The target is a glutaredoxin from Actinomycetes, a member of a family of small redox proteins. Its sequence is: MAGEADEVRVYWRPGCPFCYALRLGLRLRRLPLPLRETNIWEDASAAGRVREITGGDETVPTVVVGSTTMVNPRPGAVVAAARSAC

The site centres on a helical stretch of the target that carries Pro17, Phe18, Tyr20, Ala21, Leu24, Gly25 and Leu28. Around it lie loops bearing Arg13 to Cys16, Arg29, Asp57 to Val60, and Asn72 to Arg74.

The binder is a 67-residue minibinder with three helices and a loop between the second and third. It starts as: PKKEKEFIKMMDEIEKIVAEAGMLDEYDEAEDEAKKQMPAGPEEYDEEDYEKFMKPMRRIIEKHKKS

Computed backbone of the complex, before any changes:
Amino acid sequence: MAGEADEVRVYWRPGCPFCYALRLGLRLRRLPLPLRETNIWEDASAAGRVREITGGDETVPTVVVGSTTMVNPRPGAVVAAARSAC
Amino acid sequence: PKKEKEFIKMMDEIEKIVAEAGMLDEYDEAEDEAKKQMPAGPEEYDEEDYEKFMKPMRRIIEKHKKS
Repeated sequence: MAGEADEVRVYWRPGCPFCYALRLGLRLRRLPLPLRETNIWEDASAAGRVREITGGDETVPTVVVGSTTMVNPRPGAVVAAARSAC
Repeated sequence: PKKEKEFIKMMDEIEKIVAEAGMLDEYDEAEDEAKKQMPAGPEEYDEEDYEKFMKPMRRIIEKHKKS
């Protein structure tokens, strides 16, 4: 299967209501890949990765599924990406 | 911040409601509306930002009470 991924990676930070809502929305769904969450305030490498995805800022939630990156996506878009990549 | 704690409590209640009553569509609609109230960004969110986000999300709790 082309474009395979091993996980759904969610970059988040404390104090972000968008992050809490997305993570909750994903917990309520059955993802075909493991859900991995990374607090960018505790991981400078992850913060840098987010800046690369967004084009310069640390806007979260930011989701990576294989080669697909999404900034502030709906939970349904994350599920669709995960299904396509699993 | 006081609104952040209130938000977390509300979202915990919402999670229970959606998990038990199957209101996932209502959750998605509320989240979409909340996202329209303000852009996501790298900056900190203040008390007013939390209230803007919380207002549409409360709809889930209110709808559940009526059912």

Every structure and outcome described here is computed, and none has been measured. Each design makes one or two replacements in the best design so far and is compared with it.

The first design carries A19R, in the binder's first helix, and the modelled interface improves. Ala19 only grazes the target's Leu28, whereas arginine reaches far enough to lie against it, probably using the hydrocarbon part of its side chain. The gain comes even though binder Glu15 loses its salt bridge to target Arg27 and binder Gly41 loses its backbone hydrogen bond to target Arg13. Arg19 is carried forward.

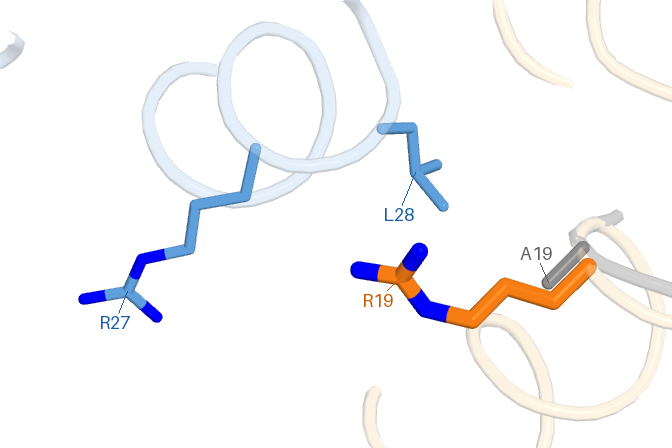
A19R beside target Arg27 and Leu28, with the old side chain in gray, the new one in orange and the target's residues in blue. These views use one predicted model apiece and draw its polar contacts as dashes; the discussion ignores those that don't recur across predictions.

At the same position, R19F is predicted to weaken binding. Phenylalanine also rests on the target's Leu28, and binder Glu15 regains its salt bridge, though binder Glu4 slips off target Tyr20. Covering the leucine is evidently not enough. Arginine's flexibility or charged tip may suit this spot better than a rigid ring, and it stays.

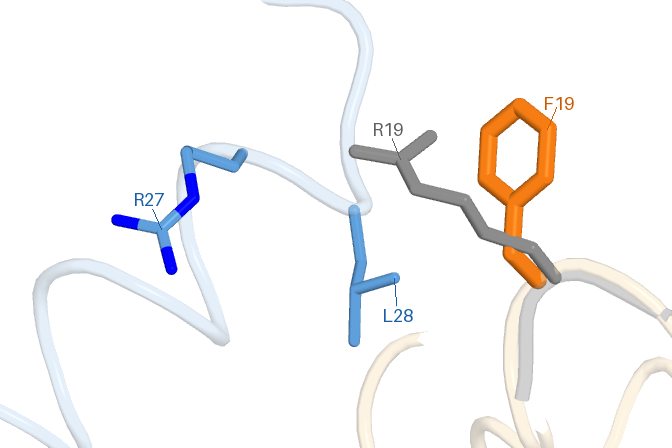
R19F beside target Arg27 and Leu28.

The next design pairs K35M in the second helix with A40P in the loop, and predicted affinity falls. Binder Lys35 lies on the target's Phe18 and hydrogen-bonds to the backbone of Asn72 and Pro73. Methionine keeps the Phe18 contact and adds one with Arg74, but cannot donate those bonds. Binder Pro40 keeps alanine's contacts with target Phe18 and Asn72 and adds Thr59. Either the lost bonds or a stiffer loop could be responsible, and neither replacement is kept.

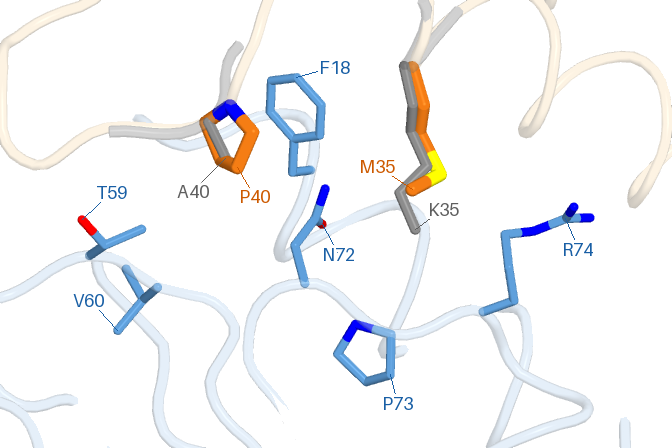
K35M and A40P among target Phe18, Thr59, Asn72, Pro73 and Arg74.

With L24N and E31V, both in the second helix, the design is predicted to bind about as well as the best design so far. Binder Leu24 touches the target's Leu28 and Arg29, and asparagine retains only Arg29. Valine at 31 keeps just a glancing contact with target Ala21, against which glutamate sits more fully. Meanwhile, binder Met11 and Asp12 take over from Glu4 at target Tyr20, and the Glu15 salt bridge returns, which may offset the losses. The pair is not adopted.

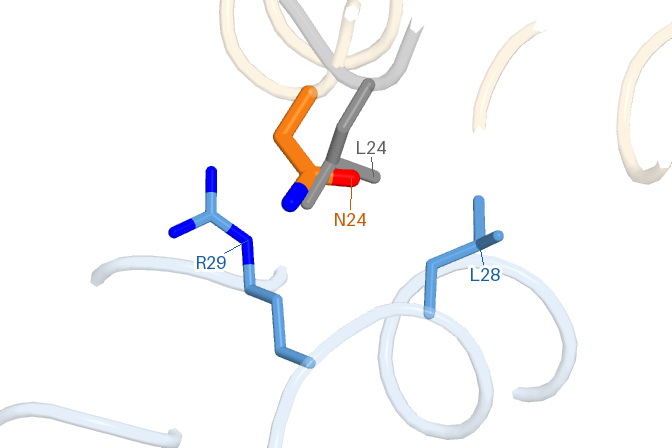
L24N beside target Leu28 and Arg29.

Combining I8L in the first helix with P39V in the loop is predicted to strengthen binding. Leucine lies against the target's Tyr20 just as isoleucine does, and valine, like proline, only brushes target Phe18. Binder Gly41 recovers its backbone hydrogen bond to target Arg13. The direct contacts explain little here. Leucine generally favors a helix more than isoleucine does, and removing a proline frees the loop, so either could contribute. Both are carried forward.

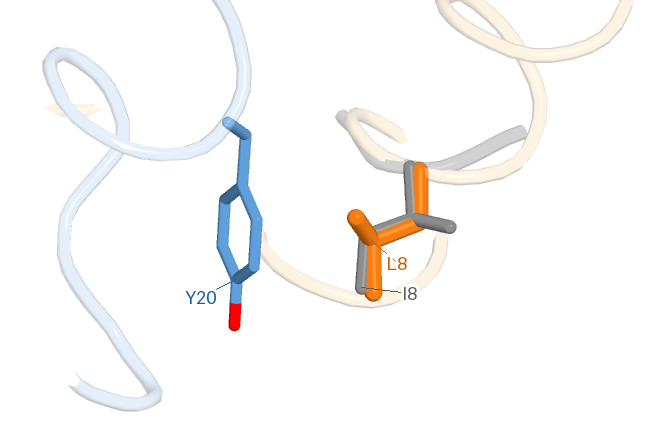
I8L beside target Tyr20.

With A40W alone, the modelled interface deteriorates. Tryptophan keeps alanine's contacts with the target's Phe18 and Asn72, extends to Thr59, Val60 and Val71, and hydrogen-bonds to the Val60 backbone. However, binder Pro42 comes away from target Asp57 and Glu58, and the backbone bond to target Arg13 passes from binder Gly41 to Pro42. The large ring appears to make its new contacts at the cost of unseating the loop. Ala40 stays.

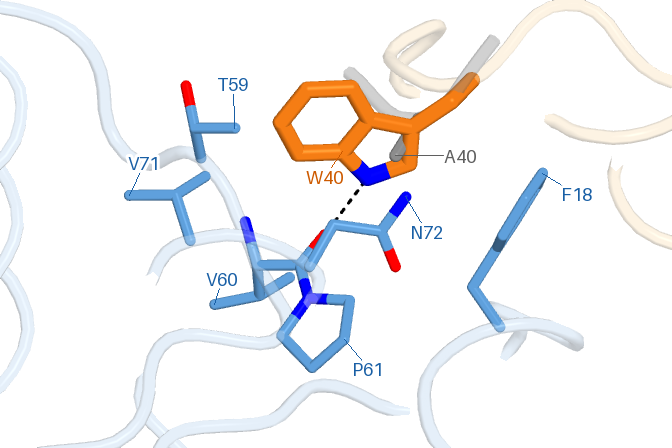
A40W among target Phe18, Thr59, Val60, Val71 and Asn72.

Two loop replacements, V39W and Y45W, make predicted affinity fall sharply. Tryptophan at 39 gets no more purchase on the target's Phe18 than valine does. Binder Tyr45 spans target Cys16, Pro17 and Phe18, but tryptophan there loses Cys16, and binder Pro42 again leaves target Asp57 and Glu58. The added bulk may distort the loop, although the blame cannot be divided between the two rings. Both are discarded.

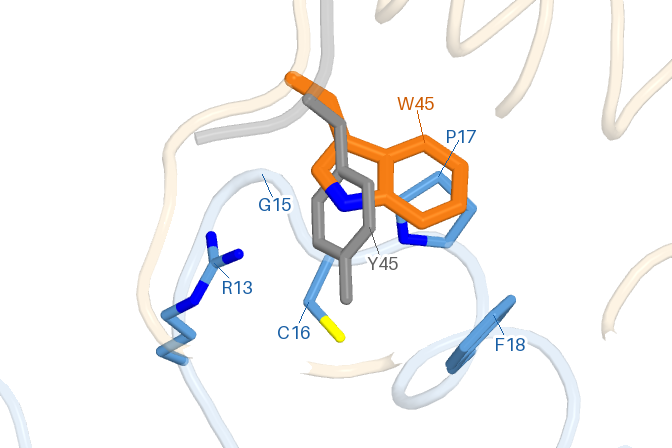
Y45W near target Cys16, Pro17 and Phe18.

The design with Y27R and D28E, in the second helix, is predicted to bind far worse. Binder Tyr27 lies over the target's Leu24 and Gly25 and hydrogen-bonds to the Ala21 backbone, while binder Asp28 forms a salt bridge with target Arg29. Neither new residue holds a steady contact, and the whole binder shifts position. A glycine leaves a shallow patch on a helix that a flat ring can cover well, so losing the tyrosine is a plausible cause. The longer acid at 28 may also matter, and both original residues stay.

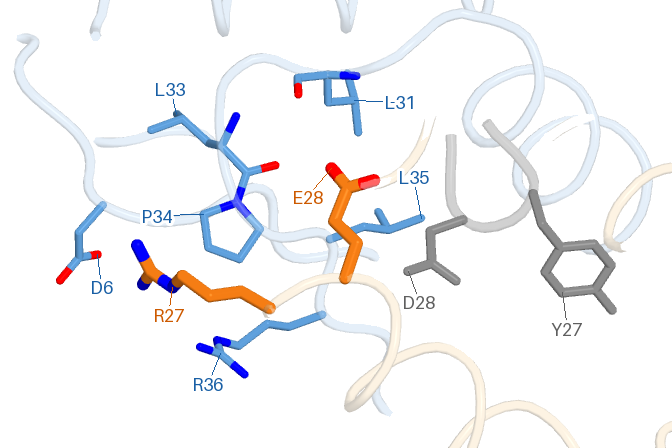
Y27R and D28E, with the old binder laid onto the new pose, near target Asp6, Leu31, Leu33, Pro34, Leu35 and Arg36.

When Y27Q is combined with A40G, the modelled interface deteriorates greatly. Glutamine only skims the target's Leu24, Gly25 and Leu28, and the tyrosine's hydrogen bond to Ala21 is gone. Glycine, lacking alanine's methyl group, lets go of target Phe18 and Asn72, and binder Pro42 loses target Asp57 and Glu58. Separate parts of the interface suffer together, so neither replacement can be singled out, and neither is kept.

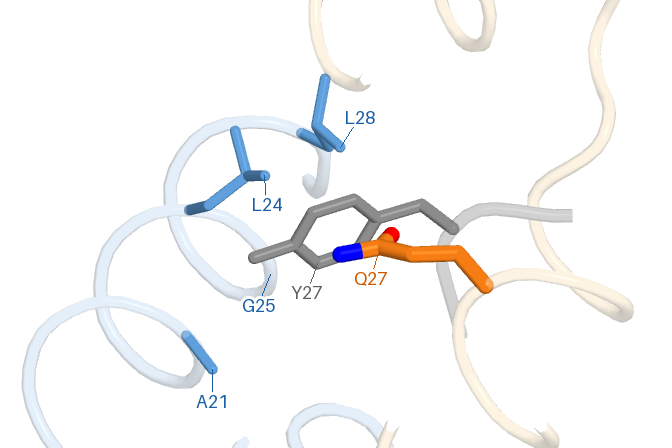
Y27Q beside target Ala21, Leu24, Gly25 and Leu28.

R19N and L24I together are predicted to weaken binding. The short asparagine scarcely reaches the target's Leu28, while isoleucine preserves leucine's contacts with target Leu28 and Arg29. Binder Tyr27 gains a contact with that leucine and the Glu15 salt bridge reappears, without rescuing the design. Shortening residue 19 is the likelier cause, given the earlier gain from arginine, but branched isoleucine could also strain its helix. The pair is dropped.

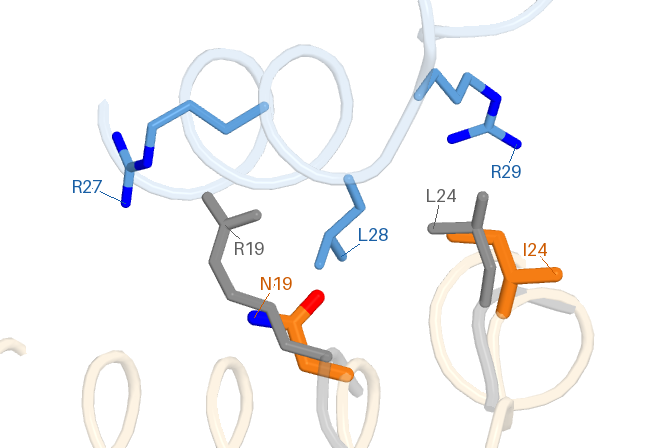
R19N and L24I beside target Arg27, Leu28 and Arg29.

K36R, in the second helix, leaves predicted affinity essentially unchanged. Neither lysine nor arginine makes a lasting contact with the target, and the positive charge is preserved, so there is little for the interface to respond to. Lys36 stays.

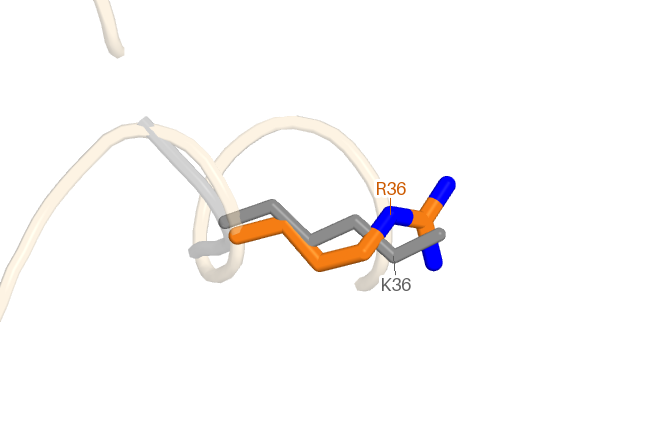
K36R, with no target residue close enough to be drawn.

In the loop, E44P makes no appreciable difference to the modelled interface. Glutamate and proline each make only marginal contact with the target's Arg13. An acid near an arginine might look useful, but this one forms no salt bridge and seems dispensable. With nothing gained, Glu44 remains.

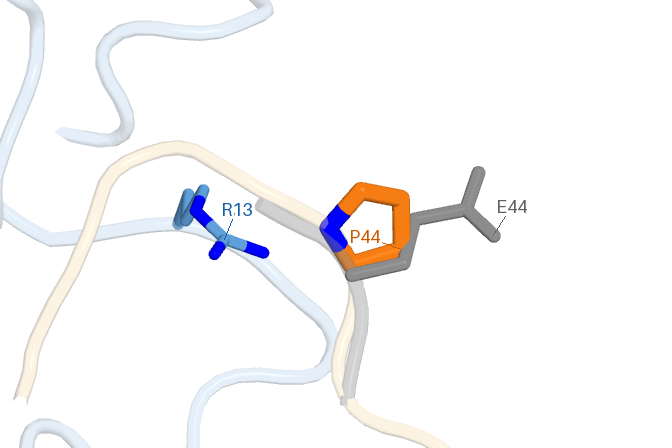
E44P near target Arg13.

Next come I14S in the first helix and A40R in the loop, and the design is predicted to bind much worse. Serine gives up isoleucine's light touch on the target's Leu24, and may also weaken the binder's own hydrophobic core. Arginine finds no stable partner where alanine meets target Phe18 and Asn72. The loop also loses the Gly41 bond to target Arg13 and the Pro42 contacts with target Asp57 and Glu58. A long, charged side chain may fit poorly at 40, though its effect is not isolated. Both are set aside.

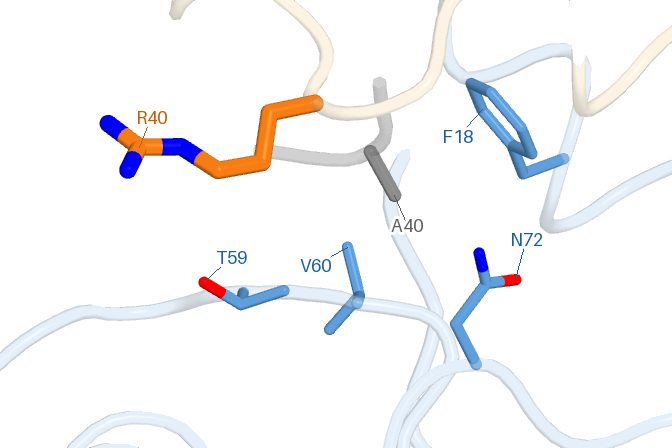
A40R near target Phe18, Thr59, Val60 and Asn72.

Predicted affinity falls with F7V, in the first helix, and A40D. Binder Phe7 covers the target's Pro17 and Tyr20, whereas the smaller valine only grazes Tyr20. Aspartate hydrogen-bonds to target Asn72 but abandons Phe18, and binder Pro42 loses target Asp57. Both replacements remove nonpolar contact from the target's ring-bearing residues, which the new hydrogen bond apparently cannot make up for. Neither is retained.

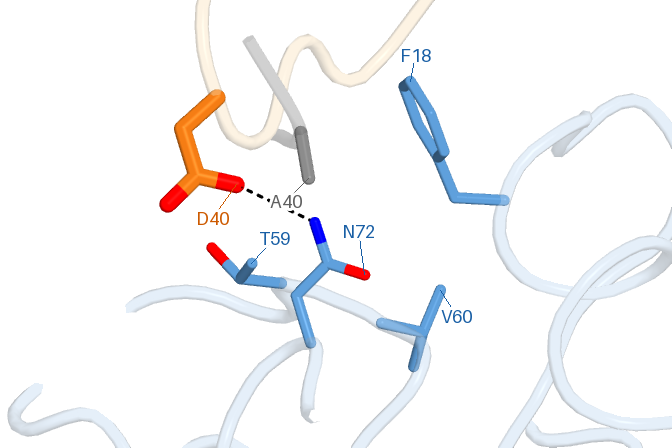
A40D near target Phe18, Thr59, Val60 and Asn72.

A design with A40I and, in the third helix, F53M is predicted to bind about equally well. Isoleucine keeps the contacts with the target's Phe18 and Asn72 and adds Thr59, while methionine covers target Pro17, Phe18 and Ala21 as phenylalanine does. Binder Lys35 loses its bond to target Pro73 and Gly41 its bond to target Arg13, but Pro42 holds its contacts. Both positions seem to accept these hydrophobic substitutes, unless opposing effects cancel. The best design so far stands.

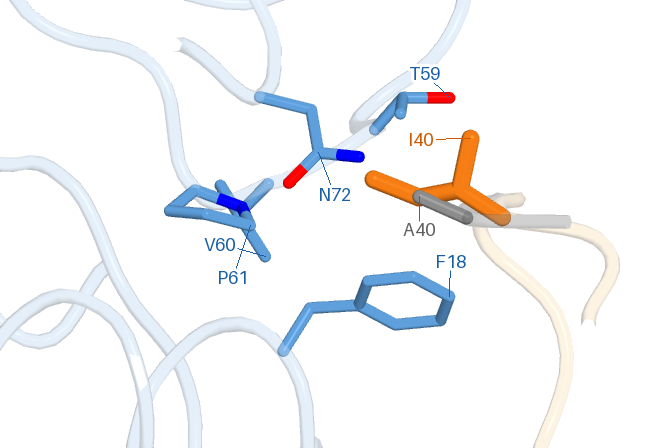
A40I among target Phe18, Thr59, Val60 and Asn72.

With Y50F and K65E, both in the third helix, the modelled interface improves. Binder Tyr50 touches the target's Pro17 and hydrogen-bonds to the Gly15 backbone. Phenylalanine gives up that bond and nestles against target Gly15, Pro17 and Tyr20, suggesting that the ring settles more fully without its hydroxyl. Residue 65 has no regular contact before or after, but its charge reversal could help near an arginine-rich target, so the credit remains shared. Both are carried forward.

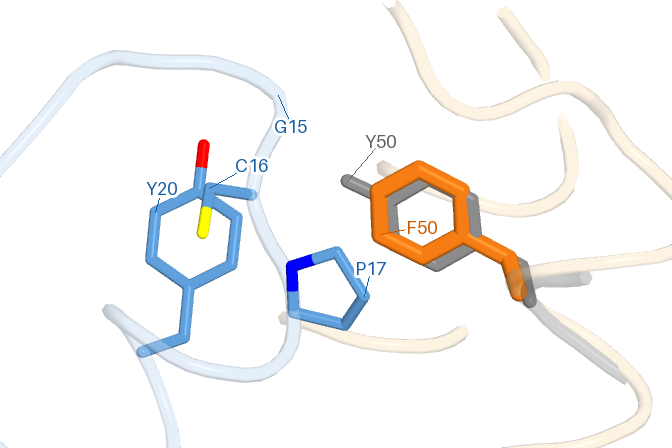
Y50F beside target Gly15, Cys16, Pro17 and Tyr20.

D32H in the second helix and E43I in the loop are predicted neither to strengthen nor to weaken binding noticeably. Histidine trades aspartate's salt bridge with the target's Arg74 for a hydrogen bond and close contact with the same residue. Binder residue 43 bonds to target Arg13 through its backbone, so isoleucine keeps that bond. Both partners stay engaged, which probably explains the even result. The pair is not taken up.

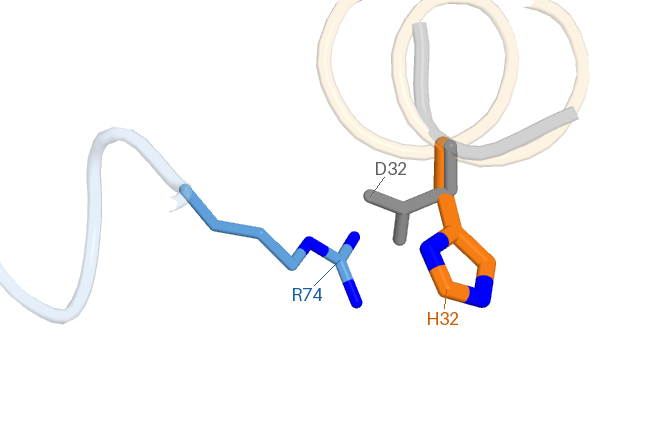
D32H beside target Arg74.

After K35N, predicted affinity holds steady. Asparagine still touches the target's Phe18, and in place of lysine's bonds to the Asn72 and Pro73 backbone it hydrogen-bonds to Asn72 and Arg74, also lying against the latter. Together with the earlier methionine design, this suggests that hydrogen bonding matters more here than positive charge. Lys35 stays.

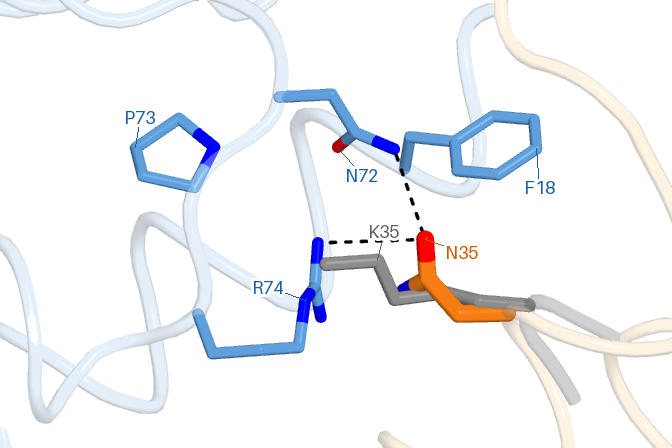
K35N among target Phe18, Asn72, Pro73 and Arg74.

R19H together with F50S is predicted to weaken binding greatly. Histidine fails to hold the target's Leu28, and serine loses phenylalanine's contacts with target Gly15, Pro17 and Tyr20. The loop loosens too, with binder Ala40 leaving target Phe18 and Asn72 and Gly41 losing target Arg13. Contact is stripped from both ends of the site, so either replacement could account for much of the fall. Both are discarded.

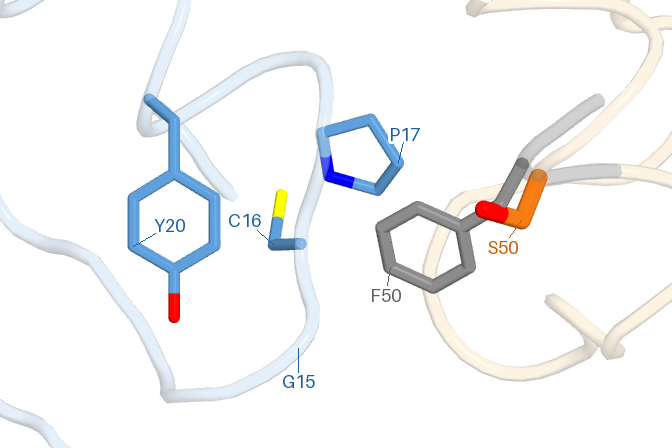
F50S near target Gly15, Cys16, Pro17 and Tyr20.

The best design overall carries I8L, A19R, P39V, Y50F and K65E. It is predicted to bind far better than the starting design, and its modelled interface is a confident one. Its sequence is: PKKEKEFLKMMDEIEKIVREAGMLDEYDEAEDEAKKQMVAGPEEYDEEDFEKFMKPMRRIIEKHEKS

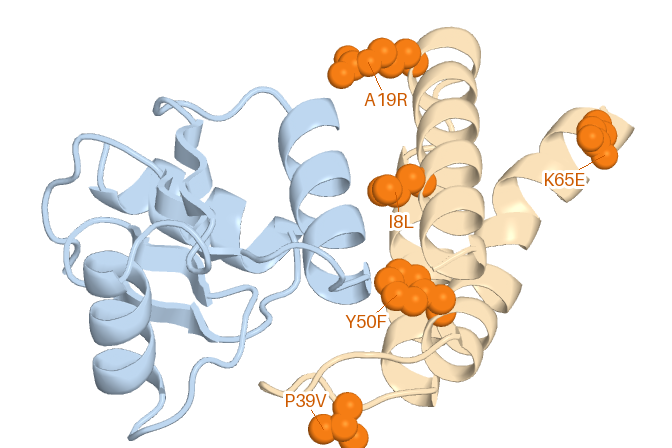
The final complex, with the target in pale blue, the binder in pale orange and the side chains that differ from the start as orange spheres.

Against this target, the predictions favor broad nonpolar cover of Pro17, Phe18, Tyr20 and Ala21. The binder supplies it mainly through Phe7, Leu8, Met11, Tyr45, Phe50 and Phe53, with methionine apparently acceptable at 53. Further along the target's helix, the favored residues are a tyrosine at binder position 27, lying over target Leu24 and Gly25 and bonding to the Ala21 backbone, and a long, flexible arginine at 19 against target Leu28. Designs that shrink the rings at 7 or 50, or replace Tyr27, are predicted to bind worse, though each also carries a second replacement.

At the rim, the predictions accept more than one polar solution: lysine or asparagine at binder position 35 for the target's Asn72 region, and aspartate or histidine at 32 for target Arg74. The salt bridge to target Arg27 is dispensable. In the binder's loop, they favor a small or moderate aliphatic residue at 40, alanine or possibly isoleucine, that touches target Phe18 while leaving Pro42 seated on target Asp57 and Glu58. Tryptophan at 40 is best avoided and, on less direct evidence, so are glycine, proline and charged residues there, as well as extra bulk elsewhere in the loop.